# Changing a minibinder against a bacterial phosphoesterase

The binder covered a mostly helical surface of its target, a bacterial phosphoesterase. There, proline, phenylalanine, isoleucine, alanine and leucine formed a nonpolar patch, bordered by acidic side chains and a lysine. All structures and binding effects described here were computed, and none was measured.

Target sequence: MTKIGIISDTHGGICPDVFNYFKGVDAILHAGDIGNEDVLIELEALAPVYAVRGNIDFFEAGKTLPVKRIESFEGVRFGIVHGDNFTRSALPDQLISYFADDHINAIVFGHTHEKYLQKAANIWLINPGAADPRIKKSCNSVIVVEVNSGKIQKIRDVRSGRVYGNENLEKLEEI

Starting binder: MRRLAKIAVNSVMRIIEAFGVDSDETVERAIEYLDNFIKKQGVSAREFKREAVKELEKAARRARTRKLARIIERIIRRVRQ

In silico complex, binder last:
């Protein structure tokens, strides 16, 4: 069982409640627009951070981040991209096409600052929204995923409180 | 070293805010975090802890409530062990 925290668009700060929401996670995926090096440093002490470069990540460590990542946990493959080069009207097709040769089970993206949680072509498309401490009511815009034995067992949308189980998968409405 | 200690203590203050001033869990989470921070950054534990205690002492002096000052002091005692 591996627990994965998903966060994006922190814009240079960390909401205090992230330290509670990500309690016990084994990895953190950051979909970009991190904002500064301090965010990465602080998150790394919680768990290993797998981040991509967002369109505002001009700081030194940000310039070295990949635009695209593939990370595997217990046989589940996560494609990670910020998404600043895709058009919203062409989602999910553009995201799926971007990872077409990567045999992925889930795509994690950010940029729009809007939660997006949908399964298409047997691939989960996950945007947690922006977890920016300077934006009112954004601090619970994170997602926690549990994976085991090649499967996504649970997706917890912290903001809505909804939980998807392996046996009861359903779409969440965009909020 | 001082910069890293400031970053880590900022995180400790966020942990206190998230878990509250009345819980033993808060102290345990703060110490676990600091230990992981030392390990991840690959710094001297002795030197880092000296600087972190200085930053925590500043936070305790600025604390707006007795409970906040008290839980910071509990964390300091654990760091000094």
């Amino acid at each position: 069982m591996t627990k994965i925290g998903i966060i994006s668009d922190t814009h240079g700060g960390i909401c205090p409640d992230v330290f509670n929401y990500f309690k016990g996670v084994d990895a953190i995926l950051h979909a970009g627009d991190i904002g500064n090096e301090d965010v990465l440093i602080e998150l790394e002490a919680l768990a290993p951070v797998y981040a991509v470069r967002g369109n505002i990540d001009f700081f030194e460590a940000g310039k070295t981040l990949p635009v695209k990542r593939i990370e595997s946990f217990e046989g589940v493959r996560f494609g990670i991209v910020h998404g600043d080069n895709f058009t919203r009207s062409a989602l999910p097709d553009q995201l799926i096409s971007y990872f077409a040769d990567d045999h992925i089970n889930a795509i994690v993206f950010g940029h729009t600052h809007e939660k997006y949680l949908q399964k298409a072509a047997n691939i989960w498309l996950i945007n947690p929204g922006a977890a920016d401490p300077r934006i009112k009511k954004s601090c619970n815009s994170v997602i926690v995923v549990e994976v085991n034995s090649g499967k996504i067992q649970k997706i917890r949308d912290v903001r809505s409180g909804r939980v998807y189980g392996n046996e009861n998968l359903e779409k969440l409405e965009e909020i | 070293m001082r910069r890293l200690a400031k970053i880590a203590v900022n995180s400790v203050m966020r942990i206190i805010e998230a878990f509250g001033v009345d819980s033993d869990e808060t102290v345990e989470r703060a110490i676990e975090y600091l230990d992981n921070f030392i390990k991840k950054q690959g710094v001297s534990a002795r030197e880092f802890k000296r600087e972190a205690v200085k930053e925590l002492e500043k936070a305790a002096r600025r604390a707006r409530t007795r409970k906040l000052a008290r839980i910071i002091e509990r964390i300091i005692r654990r760091v000094r062990q």

The 81-residue minibinder presented its first two helices to this surface. Each trial changed the incumbent, meaning the best design so far, and was compared with it.

## Trial 1: I7Y

I7Y made a far poorer predicted binder. Ile7, in the binder's first helix, had nestled against the target's Asp38, Ile41 and Glu42. The variant could not be placed reliably, perhaps because a long, rigid tyrosine did not fit that space.

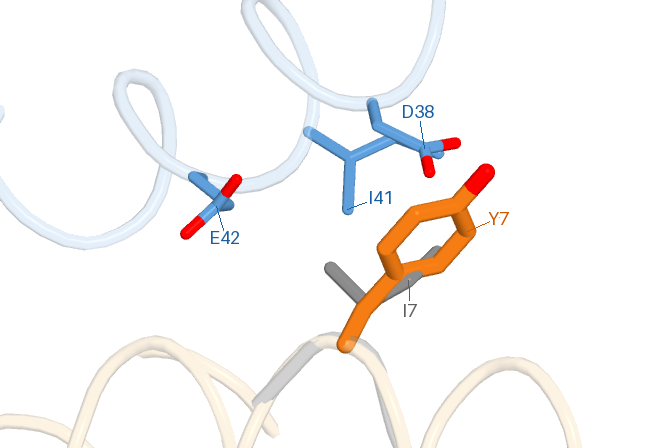
I7Y overlaid on the earlier pose near target Asp38, Ile41 and Glu42, with the old side chain gray, the new one orange and target residues blue. These views use one predicted model apiece and draw its polar contacts as dashes; the text goes by what most predictions agree on, which may be fewer bonds.

## Trial 2: R14D

With R14D, predicted affinity decreased sharply. Arg14, in the binder's first helix, had touched the target's Ile14, Pro16 and Phe19, hydrogen-bonded to the Ile14 backbone and formed a salt bridge with Glu42. No dependable pose emerged for aspartate, whose negative charge may have been repelled by Glu42.

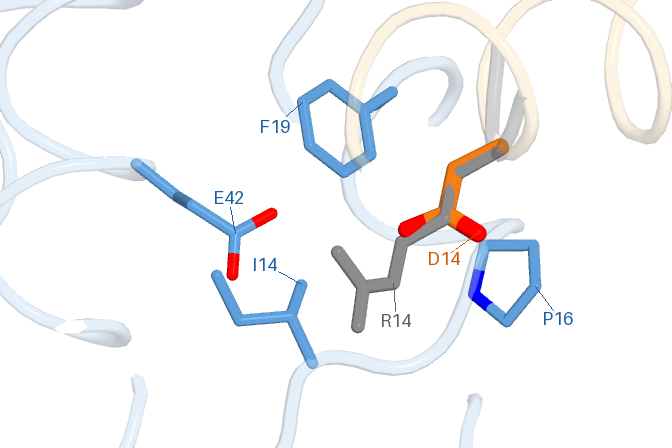
R14D overlaid on the earlier pose, with target Ile14, Pro16, Phe19 and Glu42.

## Trial 3: S11L

S11L was predicted to be very harmful. The binder's Ser11 had touched target Phe19 and hydrogen-bonded to Glu42. Leucine kept the Phe19 contact and reached Ala45, but could not make that bond. Binder Ile15 also lost touch with Phe19, and binder Tyr33 lost its hydrogen bond to the Glu42 backbone, suggesting that the added bulk disturbed its neighbors.

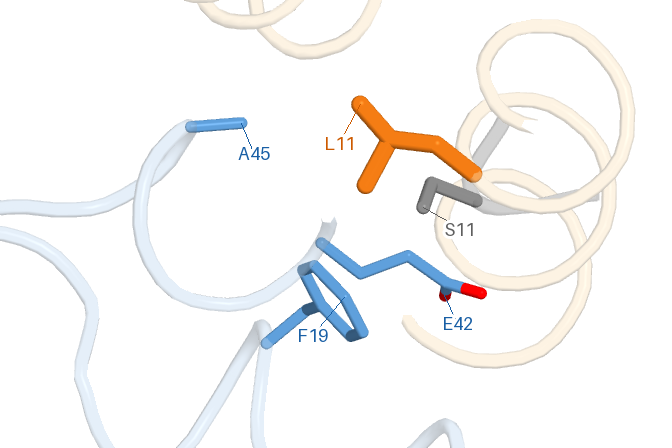
S11L with target Phe19, Glu42 and Ala45.

## Trial 4: R3Y/S11K/R29V/Y33L

R3Y/S11K/R29V/Y33L was much less likely to bind, by the model. In the binder's first helix, Arg3 had paired with target Asp38, and Ser11 with Glu42. In the second, Arg29 had lain against target Lys23, while Tyr33 covered Phe19, Ala45 and Leu46. The variant's position was uncertain, and no single change could be blamed.

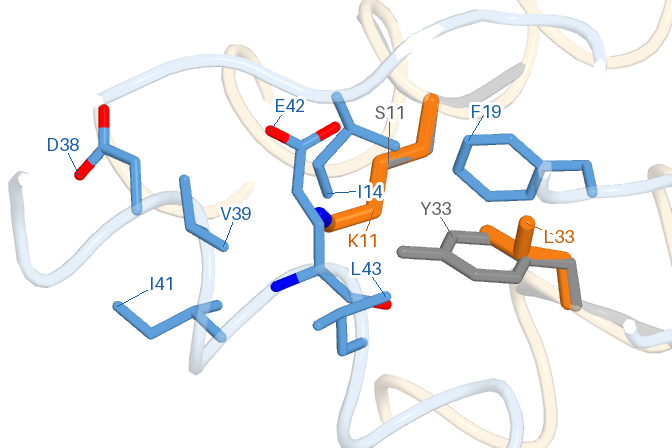
Y33L and S11K overlaid on the earlier pose, with target residues including Phe19, Ile41 and Glu42.

## Trial 5: E17Y

Predicted affinity fell steeply with E17Y. Glu17, in the binder's first helix, had rested against target Pro16, and tyrosine did the same. The contacts did not explain the loss.

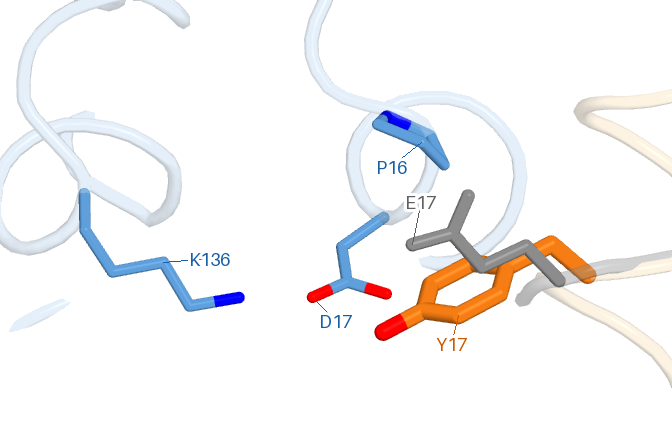
E17Y with target Pro16, Asp17 and Lys136.

## Trial 6: F37L

F37L gave a much poorer predicted binder. Phe37, in the binder's second helix, had spanned target Ile41 and Ala45, whereas leucine reached only Ile41. The binder shifted, gaining contacts through Ile15 and Tyr33, but Ile7 parted from target Glu42, and Ser11 from both Phe19 and Glu42. The broad ring may have helped seat both helices.

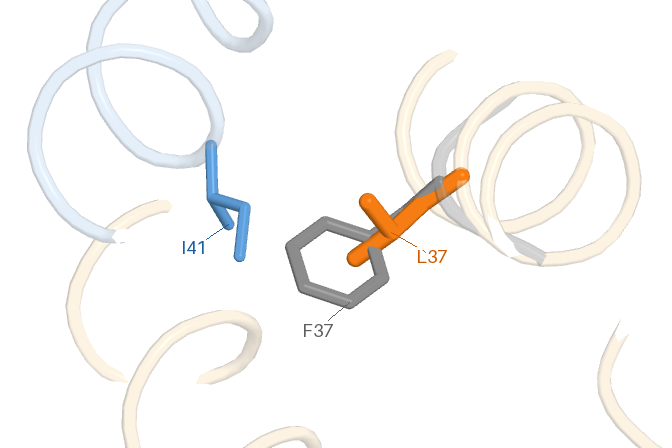
F37L beside target Ile41, with the old binder overlaid on the new pose.

## Trial 7: R3Y/I7M/I15P/E17M

The model made R3Y/I7M/I15P/E17M far less likely to bind. These first-helix changes replaced residues that had met the target's Asp38, Ile41, Glu42, Phe19 and Pro16, and no trustworthy pose resulted. Proline at binder position 15 could have disrupted the helix, since it lacks a backbone amide hydrogen, but its effect was not isolated.

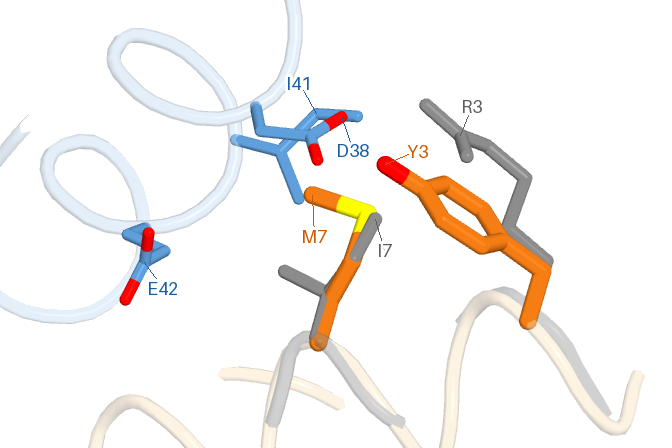
I7M and R3Y overlaid on the earlier pose, with target Asp38, Ile41 and Glu42.

## Trial 8: R14S

R14S increased predicted affinity and became the incumbent. Serine still touched target Pro16 and Phe19, although arginine's contacts with Ile14 and its salt bridge to Glu42 were gone. Those interactions were evidently dispensable, so the aspartate result probably reflected an unwelcome charge. A small, neutral residue may have settled here more easily than a long, flexible arginine.

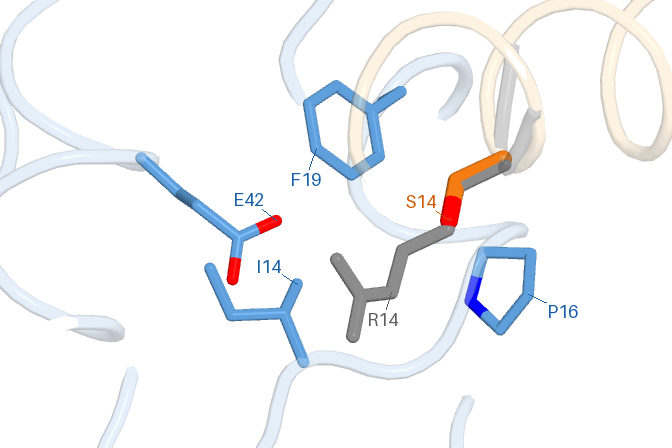
R14S with target Ile14, Pro16, Phe19 and Glu42.

## Trial 9: A60E

A60E was predicted to be harmless but offered no clear gain, so it was set aside. Neither alanine nor glutamate at this third-helix position held any contact with the target. Elsewhere, binder Asn36 lost a hydrogen bond to the backbone of target Ala45, at little apparent cost.

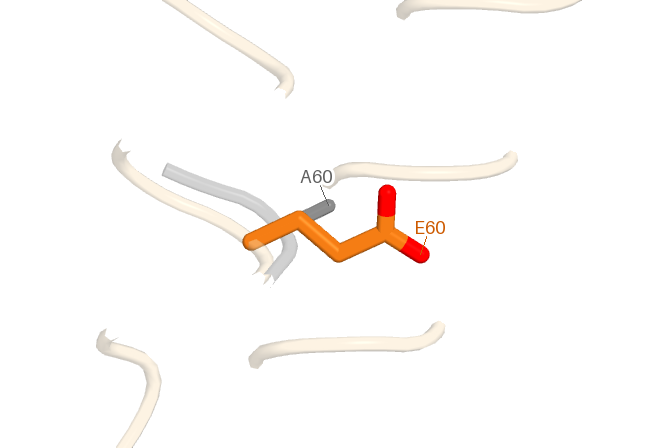
A60E, with no target residue near enough to draw.

## Trial 10: K58I

Predicted affinity was essentially unchanged by K58I, and the incumbent stayed. Position 58 also lay in the binder's third helix, where neither the charged lysine nor the nonpolar isoleucine engaged the target.

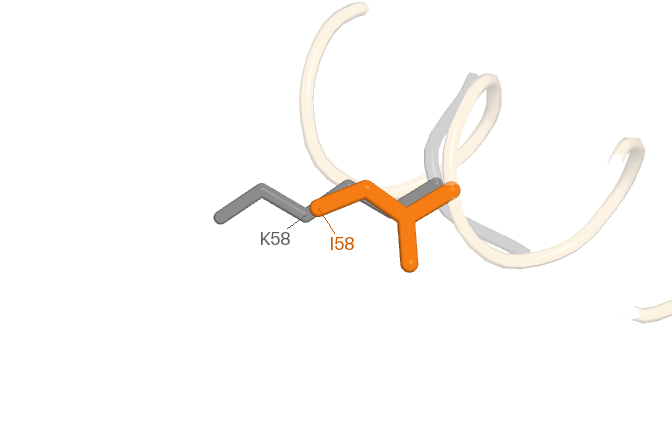
K58I, with no target residue in drawing range.

## Trial 11: D22E

D22E produced a better predicted binder and was carried forward with R14S. The change lengthened an acidic side chain in the loop between the binder's first two helices. Neither residue made lasting contact with the target, so the interface offered no explanation. An effect on the loop's shape was one possibility.

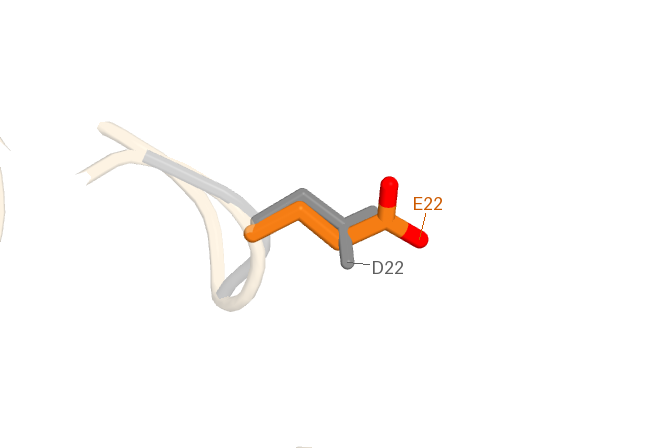
D22E, with no target residue close enough to show.

## Trial 12: R3Y

R3Y decreased predicted affinity drastically. Binder Arg3 had formed a salt bridge with target Asp38, which an uncharged tyrosine could not replace, and the variant had no well-defined pose. This change might therefore have been enough to spoil both earlier combinations containing it, though their other changes could also have hurt.

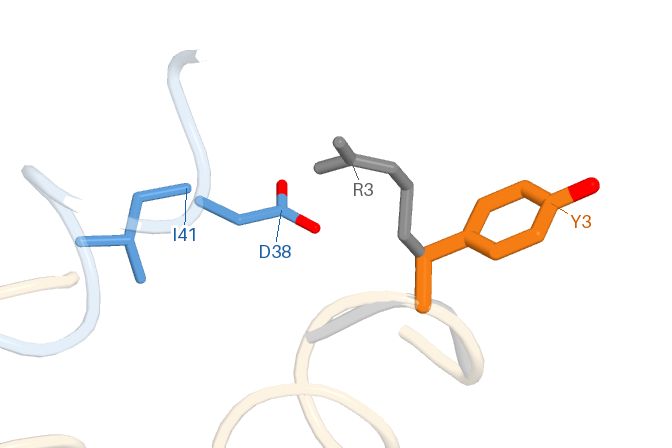
R3Y overlaid on the earlier pose, with target Asp38 and Ile41.

## Trial 13: A18L

By the model, A18L was far less likely to bind. Ala18, in the binder's first helix, had only grazed target Pro16, Asp17 and Asn20. With leucine, the binder's placement became uncertain, suggesting that there was too little room for a larger side chain.

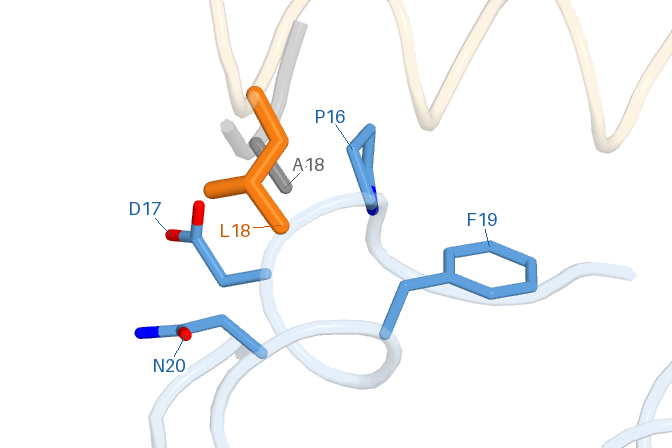
A18L with target Pro16, Asp17, Phe19 and Asn20.

## Trial 14: R29Q/E32I/A60E/R77E

R29Q/E32I/A60E/R77E was predicted to be helpful, and the whole set joined the incumbent. Binder Arg29 had held a positive charge close to target Lys23, and glutamine kept the contact without that repulsion. Positions 32, 60 and 77, in the second, third and fourth helices, did not engage the target before or after. Charge relief was a plausible cause, but R29Q was never tested alone.

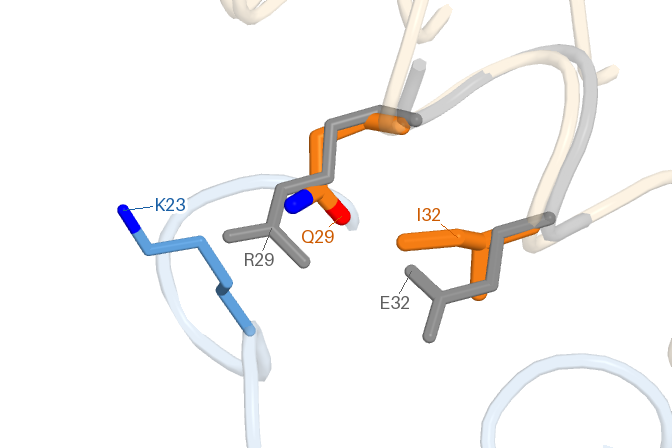
R29Q and E32I with target Lys23.

## Trial 15: F37L

On this incumbent, F37L was a poorer predicted binder and was not kept. Leucine now retained target Ala45 but lost Ile41, while binder Tyr33 gained side-chain packing with Glu42. In both backgrounds, leucine covered only part of what phenylalanine had spanned, suggesting that the ring's reach mattered.

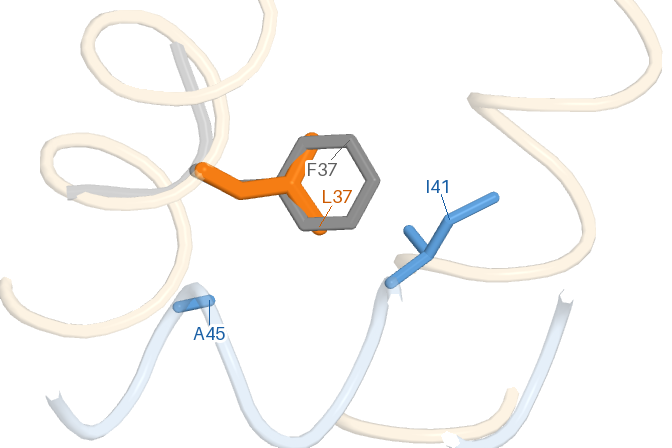
F37L with target Ile41 and Ala45.

## The final design

The best design carried R14S/D22E/R29Q/E32I/A60E/R77E. It was a far better predicted binder than the start, with a confidently modelled interface.

Final sequence: MRRLAKIAVNSVMSIIEAFGVESDETVEQAIIYLDNFIKKQGVSAREFKREAVKELEKAERRARTRKLARIIERIIERVRQ

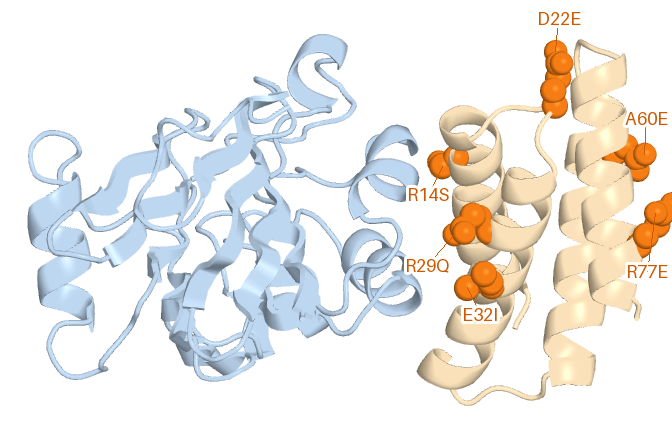
The final complex, with the target pale blue, the binder pale orange and side chains that differ from the start as orange spheres.

## What this target wants from a binder

Along the binder's first helix, the predictions favored arginine at position 3 to pair with target Asp38, isoleucine at 7 against Ile41, and a small hydrogen-bonding serine at 11 for Glu42. Near target Pro16, they preferred serine at 14, glutamate at 17 and alanine at 18. Binder Ile15 and Phe19 added nonpolar cover for the target's Phe19, though neither was varied alone.

Along the second helix, they favored an aromatic Phe37 bridging target Ile41 and Ala45. Binder Tyr33 covered the nonpolar patch, Asn36 hydrogen-bonded to the Ala45 backbone, and Glu25 and Lys40 paired with target Lys23 and Glu44, but their individual worth was untested. Glutamate was preferred at loop position 22 and, more tentatively, a neutral residue at 29 beside target Lys23.

The predictions argued against bulky replacements at binder positions 7, 11, 17 and 18, a negative charge at 14, losing the positive charge at 3, and shrinking the side chain at 37.